The target was a HypC/HybG/HupF family hydrogenase formation chaperone from Lachnospiraceae: MCSCLGKTPKGGEIMCIAVPGRVIAVYQEKARVSIWGIEEEINIIFLEDVKVGEWVLIHTGYAIGKIEEQSAKEAQAFLKSLGEH

The starting binder was a nanobody, numbered sequentially along its chain: QVQLQESGGGLVQAGGSLKLSCTASGLTSNIHIMGWFRQIARKKREFVASIVVINGLTNYLDSVKGRFIISRDDAKNTLYLQMNSLKPEDTAVYYCAAVALEYSGNRVKAREYWGQGTQVTVSS

Co-folded model of the target and the binder:
Amino acid sequence: MCSCLGKTPKGGEIMCIAVPGRVIAVYQEKARVSIWGIEEEINIIFLEDVKVGEWVLIHTGYAIGKIEEQSAKEAQAFLKSLGEH
Amino acid sequence: QVQLQESGGGLVQAGGSLKLSCTASGLTSNIHIMGWFRQIARKKREFVASIVVINGLTNYLDSVKGRFIISRDDAKNTLYLQMNSLKPEDTAVYYCAAVALEYSGNRVKAREYWGQGTQVTVSS
């Protein structure tokens, strides 16, 4: 679920290693993305053909995969529920 | 504080296969992402494949999907690229890359490390 957004091996807890973000702007090897409404600059060297409006998974400041919008929004909701404790 | 060394390049006929290796040394426990890039003469460096260390998630350049396979041996700190059905268009210098976290006081930053490259030449 949350490690790509998946679960860690540790039972009973979910440790998320990647967060979704929506691409706002693209320039060469970087992109500006919106994460929870906050804009961040991330590196996209590990992806091909990133476009504005796409959703990407971000790990350690790097985009590591593309994700469909519905899945990204579900992941955002899940991650928000973990951080409210 | 990560060093990367590629090997396995060489000359091969079209349709053939090669397996590239990239051995990481130094502070390798902090590596989070590894990947392969290539540079064709007089062109920009091109992404080929990547792997996320913790969960094995992979991504590929569309033109190599189904022909190239990235994998990693955690025990040996070695990244591989199995290249099958090679085409003359795959001729390039192939580079290994790693993204590692570096800690300085209370801050953490990601840093890129690159190998020196290994030549792959595919003859028709």

All structures and binding effects described here were computed, and none was measured experimentally.

The first mutant carried N30S in binder CDR1, where N30 had no persistent target contact. Predicted engagement was comparable to that of the starting design, which remained the reference (the best design so far, on which each mutant was built). S30 also made no lasting contact.

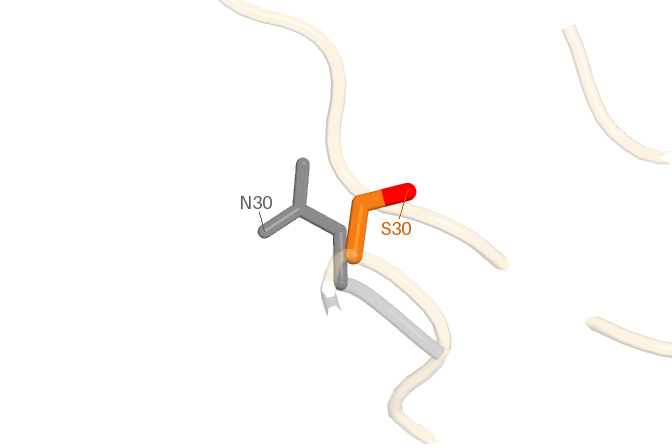
N30S, with the old side chain gray and the new one orange; target residues, otherwise blue, were too distant to draw. The close-ups each come from a single predicted structure, whose polar contacts are dashed; the description keeps to bonds found in a majority of the models.

L101E replaced a CDR3 leucine that rested against target T60. The mutant was predicted to engage the target far more tightly and became the reference. E101 packed against target H59 and hydrogen-bonded to it, while binder H32 moved its hydrogen bond from H59 to target T60. Binder A110 gained contact with target Y62, and binder I33 lost target H59 and Y62. A carboxylate probably suited this polar patch because it can accept hydrogen bonds, which leucine's side chain cannot.

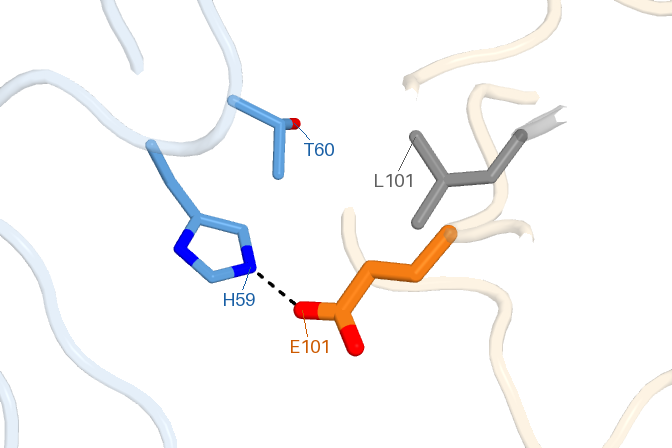
L101E with target H59 and T60.

N59K and E112T were combined. Binder N59 lay against target L47, and binder E112 packed against and hydrogen-bonded to target Y62. The pair amounted to a large downgrade in predicted binding and was discarded. K59 still touched L47 and T112 still hydrogen-bonded to Y62, but the packing by position 112 disappeared, the pose shifted, and binder H32 lost target H59 and T60. Either substitution could have been responsible.

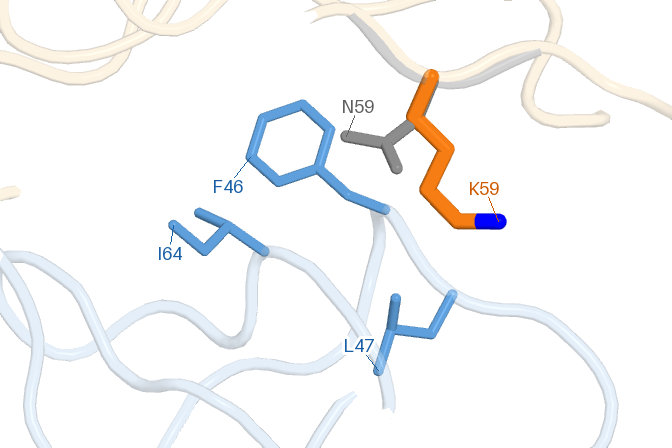
N59K with target F46, L47 and I64, the old binder superposed on the new pose.

N30F, I33E and A110P changed the noncontacting N30, the I33 that touched target F46 and I64, and the A110 that touched target Y62. This mutant was expected to bind far less avidly than the reference and was dropped. No reliable complex was obtained. Placing a charge against hydrophobic residues was one plausible cost, and constraining CDR3 with proline another.

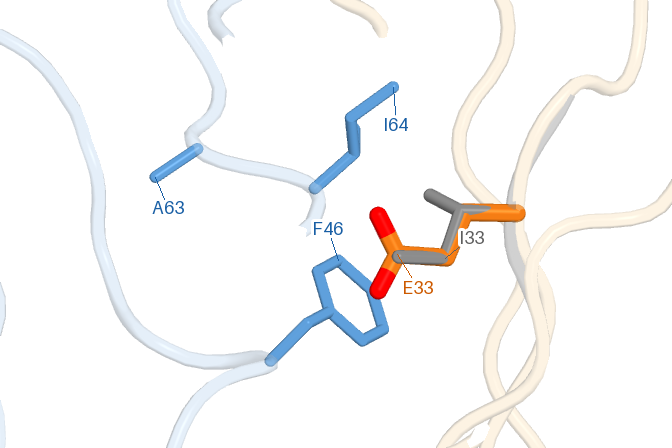
I33E superposed on the earlier pose, with target F46, A63 and I64.

I33V and N59G shortened two binder side chains, the first contacting target F46 and I64 and the second target L47. Predicted engagement was greatly reduced, and the reference stood. The binder could not be placed with confidence, so loss of packing remained only a possible explanation.

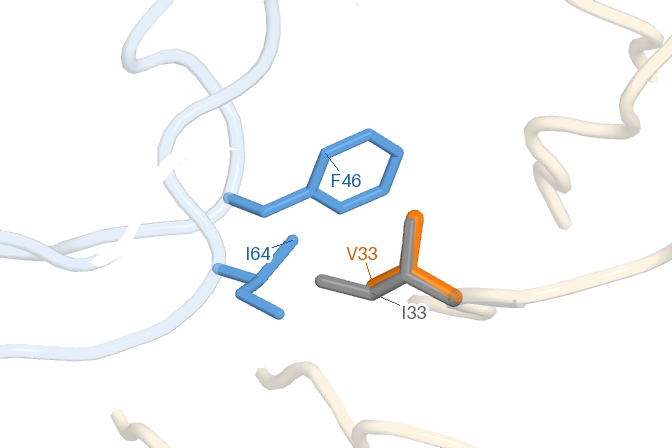
I33V superposed on the earlier pose, with target F46 and I64.

I33W and A97V enlarged two binder residues near target F46, which I33 packed against and A97 only grazed. The binder bearing both was predicted to engage far less tightly than the reference and was not kept. Its placement was uncertain, although the added bulk may have crowded F46.

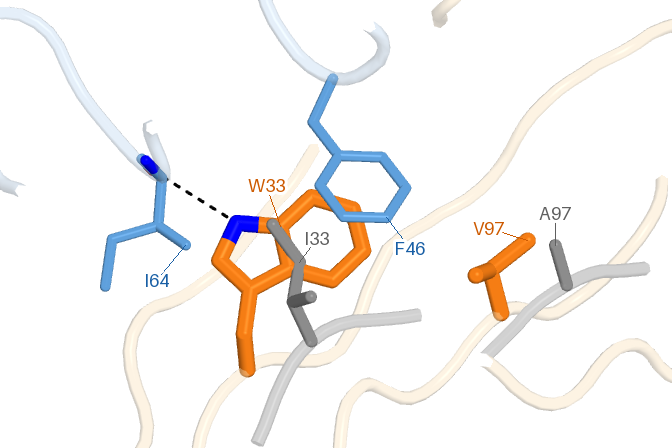
I33W and A97V with target F46 and I64.

H32V, I33T and L57D were introduced together. Binder H32 contacted target H59 and hydrogen-bonded to T60, binder I33 met target F46 and I64, and binder L57 brushed target I64 and G65. The set was a severe downgrade in predicted binding and was rejected. Without a dependable pose, the lost hydrogen-bonding group could not be weighed against the added polarity near hydrophobic target residues.

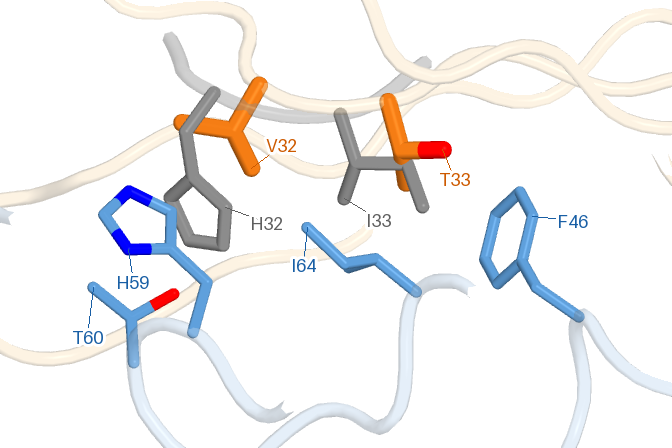
I33T and H32V with target F46, H59, T60 and I64.

H32E and L57Y again replaced the histidine beside target H59 and T60 and the leucine skimming target I64 and G65. The mutant was expected to bind more avidly and became the reference. In a shifted pose, E32 hydrogen-bonded to H59 and touched T60, while Y57 lay against target L57 and I64. Binder I33 exchanged target I64 for H59 and Y62, and binder V52 also reached H59. The carboxylate plausibly complemented the histidine while the larger ring covered more hydrophobic surface, but their contributions were not separated here.

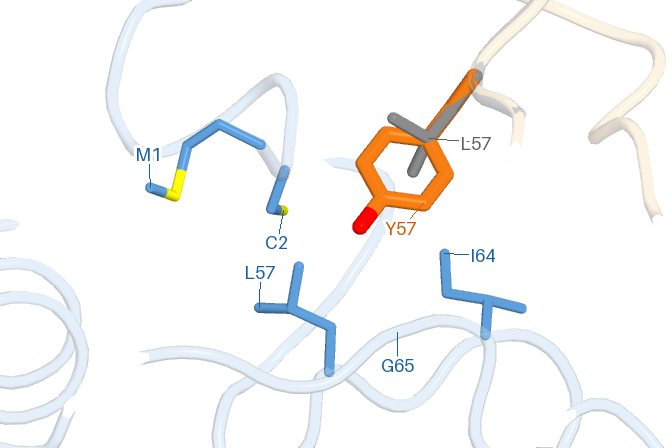
L57Y with target L57, I64 and G65, the old binder superposed on the new pose.

Y57Q exchanged the CDR2 ring that lay on target L57 and I64 for an amide. Predicted engagement fell far below that of the reference, so tyrosine was retained. Q57 only grazed target G65 and K66, the pose shifted, and binder I33 and V52 lost target H59. This suggested that the ring's broad nonpolar face helped seat the binder.

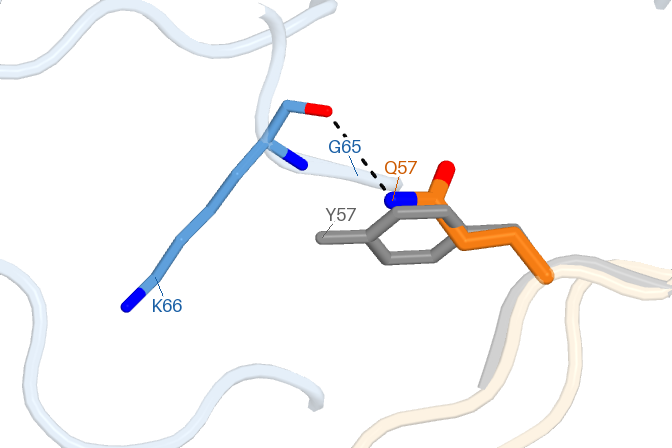
Y57Q with target G65 and K66, the old binder superposed on the new pose.

I33P altered the CDR1 residue now contacting target F46, H59 and Y62. The resulting binder was predicted to engage less tightly than the reference and was set aside. P33 touched target F46 and I64 in a shifted pose, and binder E32 lost its hydrogen bond to H59. Proline preserved some hydrophobic contact but probably positioned the loop less well.

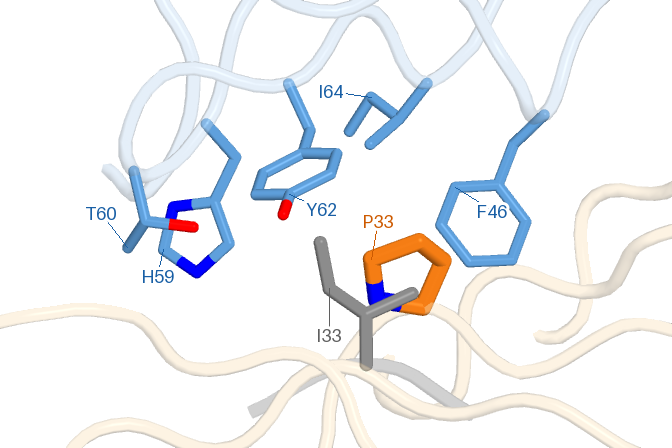
I33P with target F46, H59, Y62 and I64.

Y57H and E101T replaced the tyrosine on target L57 and I64 and the glutamate that now rested on target T60. Together they were a large downgrade in predicted binding, and neither was kept. No trustworthy pose emerged, although the result agreed with the single substitutions that had favored Y57 and E101.

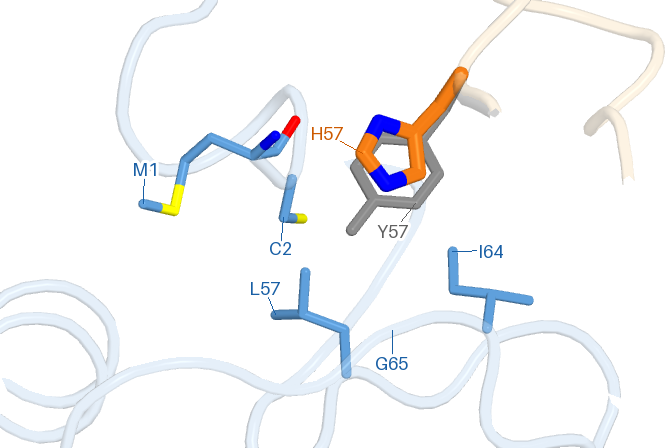
Y57H superposed on the earlier pose, with target L57, I64 and G65.

I33T was then tested alone, at the binder position touching target F46, H59 and Y62. The mutant was expected to bind far less avidly than the reference, and isoleucine stayed. T33 retained only F46, and binder V52 lost H59. A smaller, more polar side chain apparently filled this aromatic surrounding poorly.

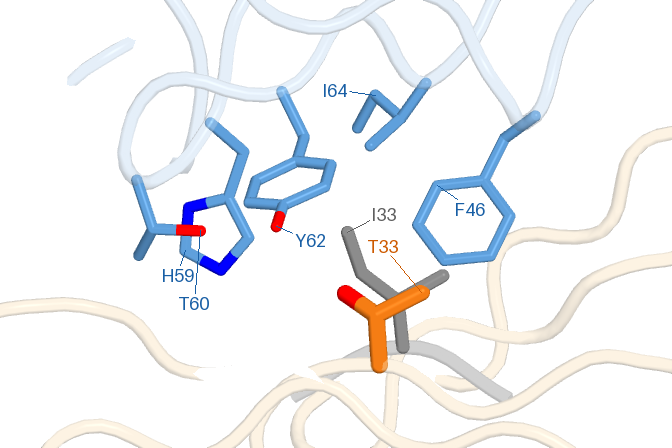
I33T with target F46, H59 and Y62.

V52Y enlarged a CDR2 residue lying against target H59 and I64. Predicted engagement was reduced, and the reference was unchanged. Y52 kept both contacts and added a hydrogen bond to H59, but the pose shifted, separating binder I33, N55 and Y57 from target H59, I17 and L57, respectively. Accommodating the ring seemingly cost more than the new bond returned.

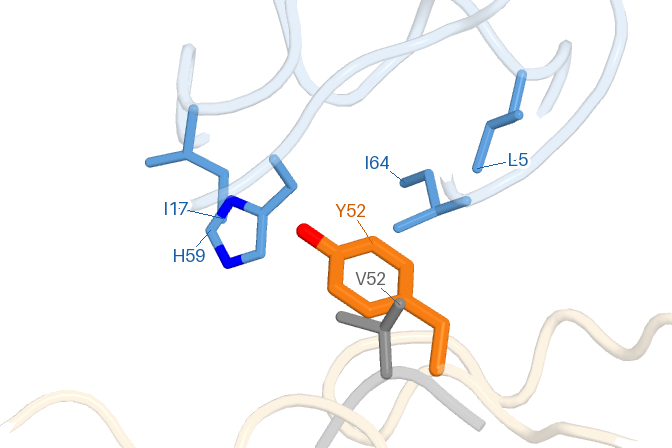
V52Y with target I17, H59 and I64.

N55Q, G105D and A110V were combined. Binder N55 touched target I17, binder G105 had no stable partner, and binder A110 now only brushed target T60 and Y62. This mutant was predicted to engage more tightly and became the reference. Q55 kept I17, D105 made no lasting contact, V110 packed against T60, and binder Y57 gained target G65. Closer packing by valine may have helped, but no substitution was isolated.

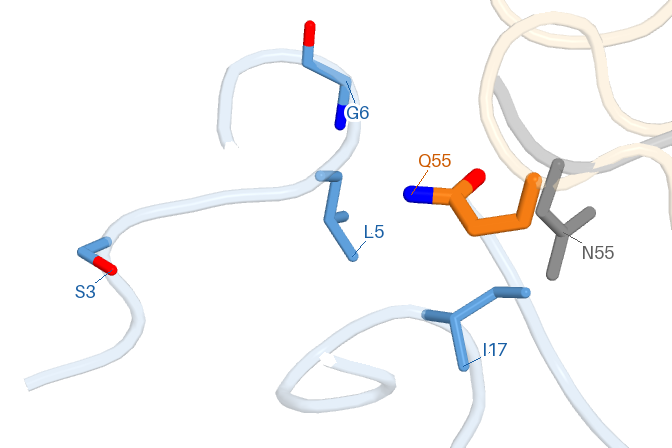
N55Q with target S3, L5, G6 and I17.

T28V changed a CDR1 residue without sustained target contact. It was neutral for predicted binding and was not adopted. V28 likewise stayed off the interface, which probably explained the tolerance.

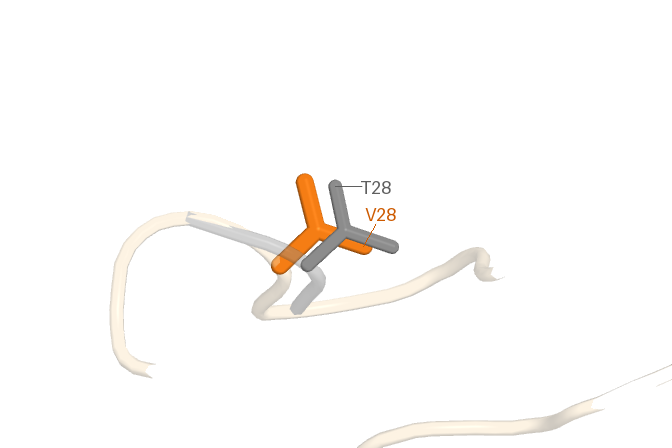
T28V, with no target residue near enough to draw.

Q55S shortened the CDR2 side chain resting on target I17. The mutant was expected to bind about as avidly as the reference, which was retained. S55 scarcely reached I17, suggesting that this contact contributed little.

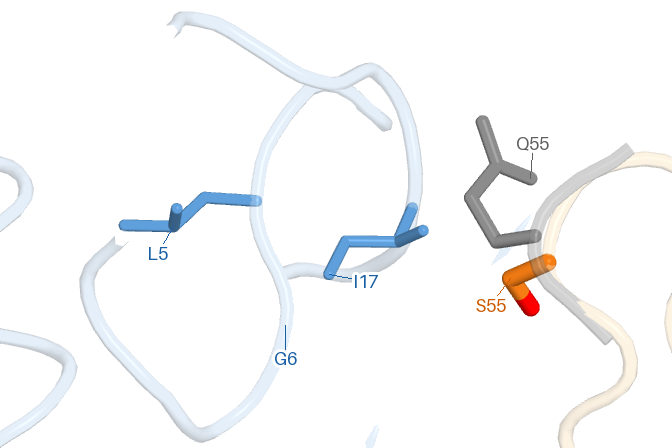
Q55S with target L5, G6 and I17.

Q55S, at the same target I17 contact, was next paired with V108L at a noncontacting CDR3 position. Predicted engagement was comparable to that of the reference, and neither was carried forward. S55 again grazed I17, and L108 found no stable partner.

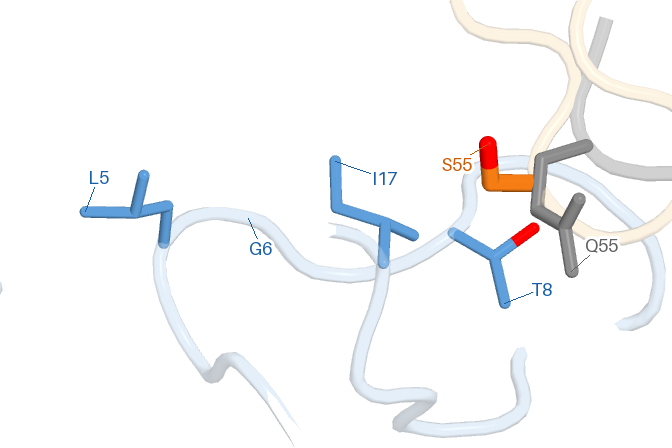
Q55S with target L5, G6, T8 and I17.

N30S, S104I and K109E changed three binder loop residues lacking persistent target contacts. The binder bearing them was predicted to engage about as tightly as the reference and did not replace it. None of the new side chains formed a lasting contact, so their altered charge and polarity presumably mattered little.

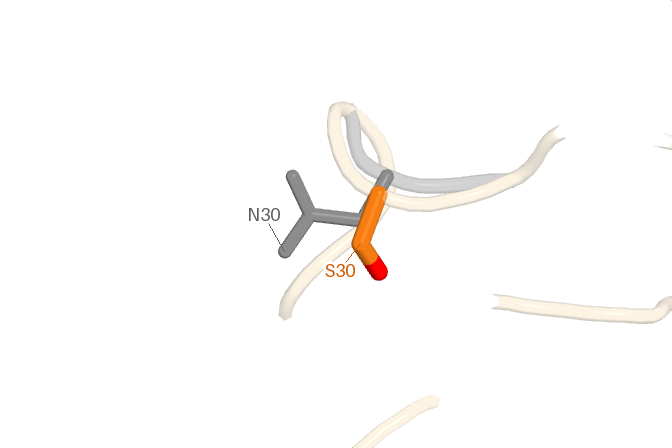
N30S, with no target residue within drawing range.

N106G removed a CDR3 side chain that had no regular target partner. The substitution was neutral for predicted binding and was not kept. G106 made no persistent contact either, and a new contact between binder I54 and target M15 brought no evident benefit.

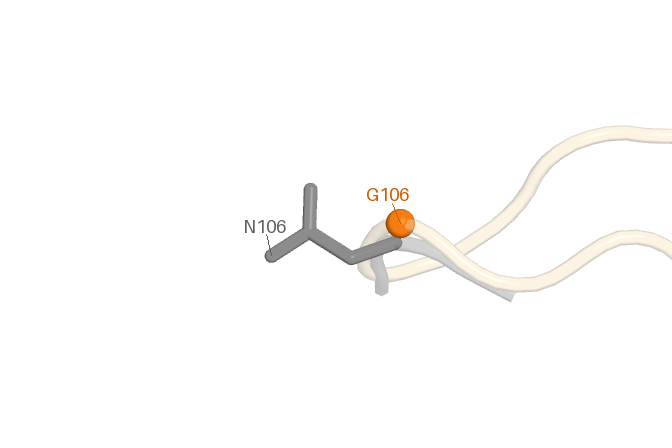
N106G, with no target residue close enough to show.

The best design overall carried H32E, N55Q, L57Y, L101E, G105D and A110V. It had a confidently modelled interface and was predicted to bind far better than the starting nanobody. Its sequence was: QVQLQESGGGLVQAGGSLKLSCTASGLTSNIEIMGWFRQIARKKREFVASIVVIQGYTNYLDSVKGRFIISRDDAKNTLYLQMNSLKPEDTAVYYCAAVAEEYSDNRVKVREYWGQGTQVTVSS

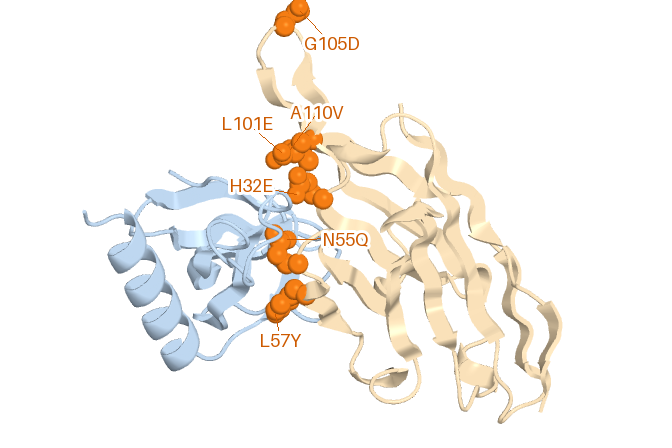
The final complex, with the target pale blue, the binder pale orange and the substituted side chains as orange spheres.

Overall, the predictions favored glutamates at binder positions 32 and 101, beside target H59 and T60, although only E101 was tested alone. They also favored nonpolar packing of the appropriate size: isoleucine at 33 against target F46, H59 and Y62, a compact valine at 52, and tyrosine at 57 across target L57, I64 and G65. Valine at 110 may have added packing on target T60.

The modelled interface also retained several starting contacts whose importance was not tested individually. Binder F37, F47, S50 and V99 surrounded target F46, whose backbone hydrogen-bonded to binder N59. Binder E112 hydrogen-bonded to target N43 and Y62, and binder R45 formed a salt bridge with target E29.

Binder positions 28, 30, 55, 104, 106, 108 and 109 accepted substitutions with little predicted effect. The predictions argued against threonine or proline at 33, a bulky ring at 52, loss of the tyrosine at 57, and replacing N59 and E112 together.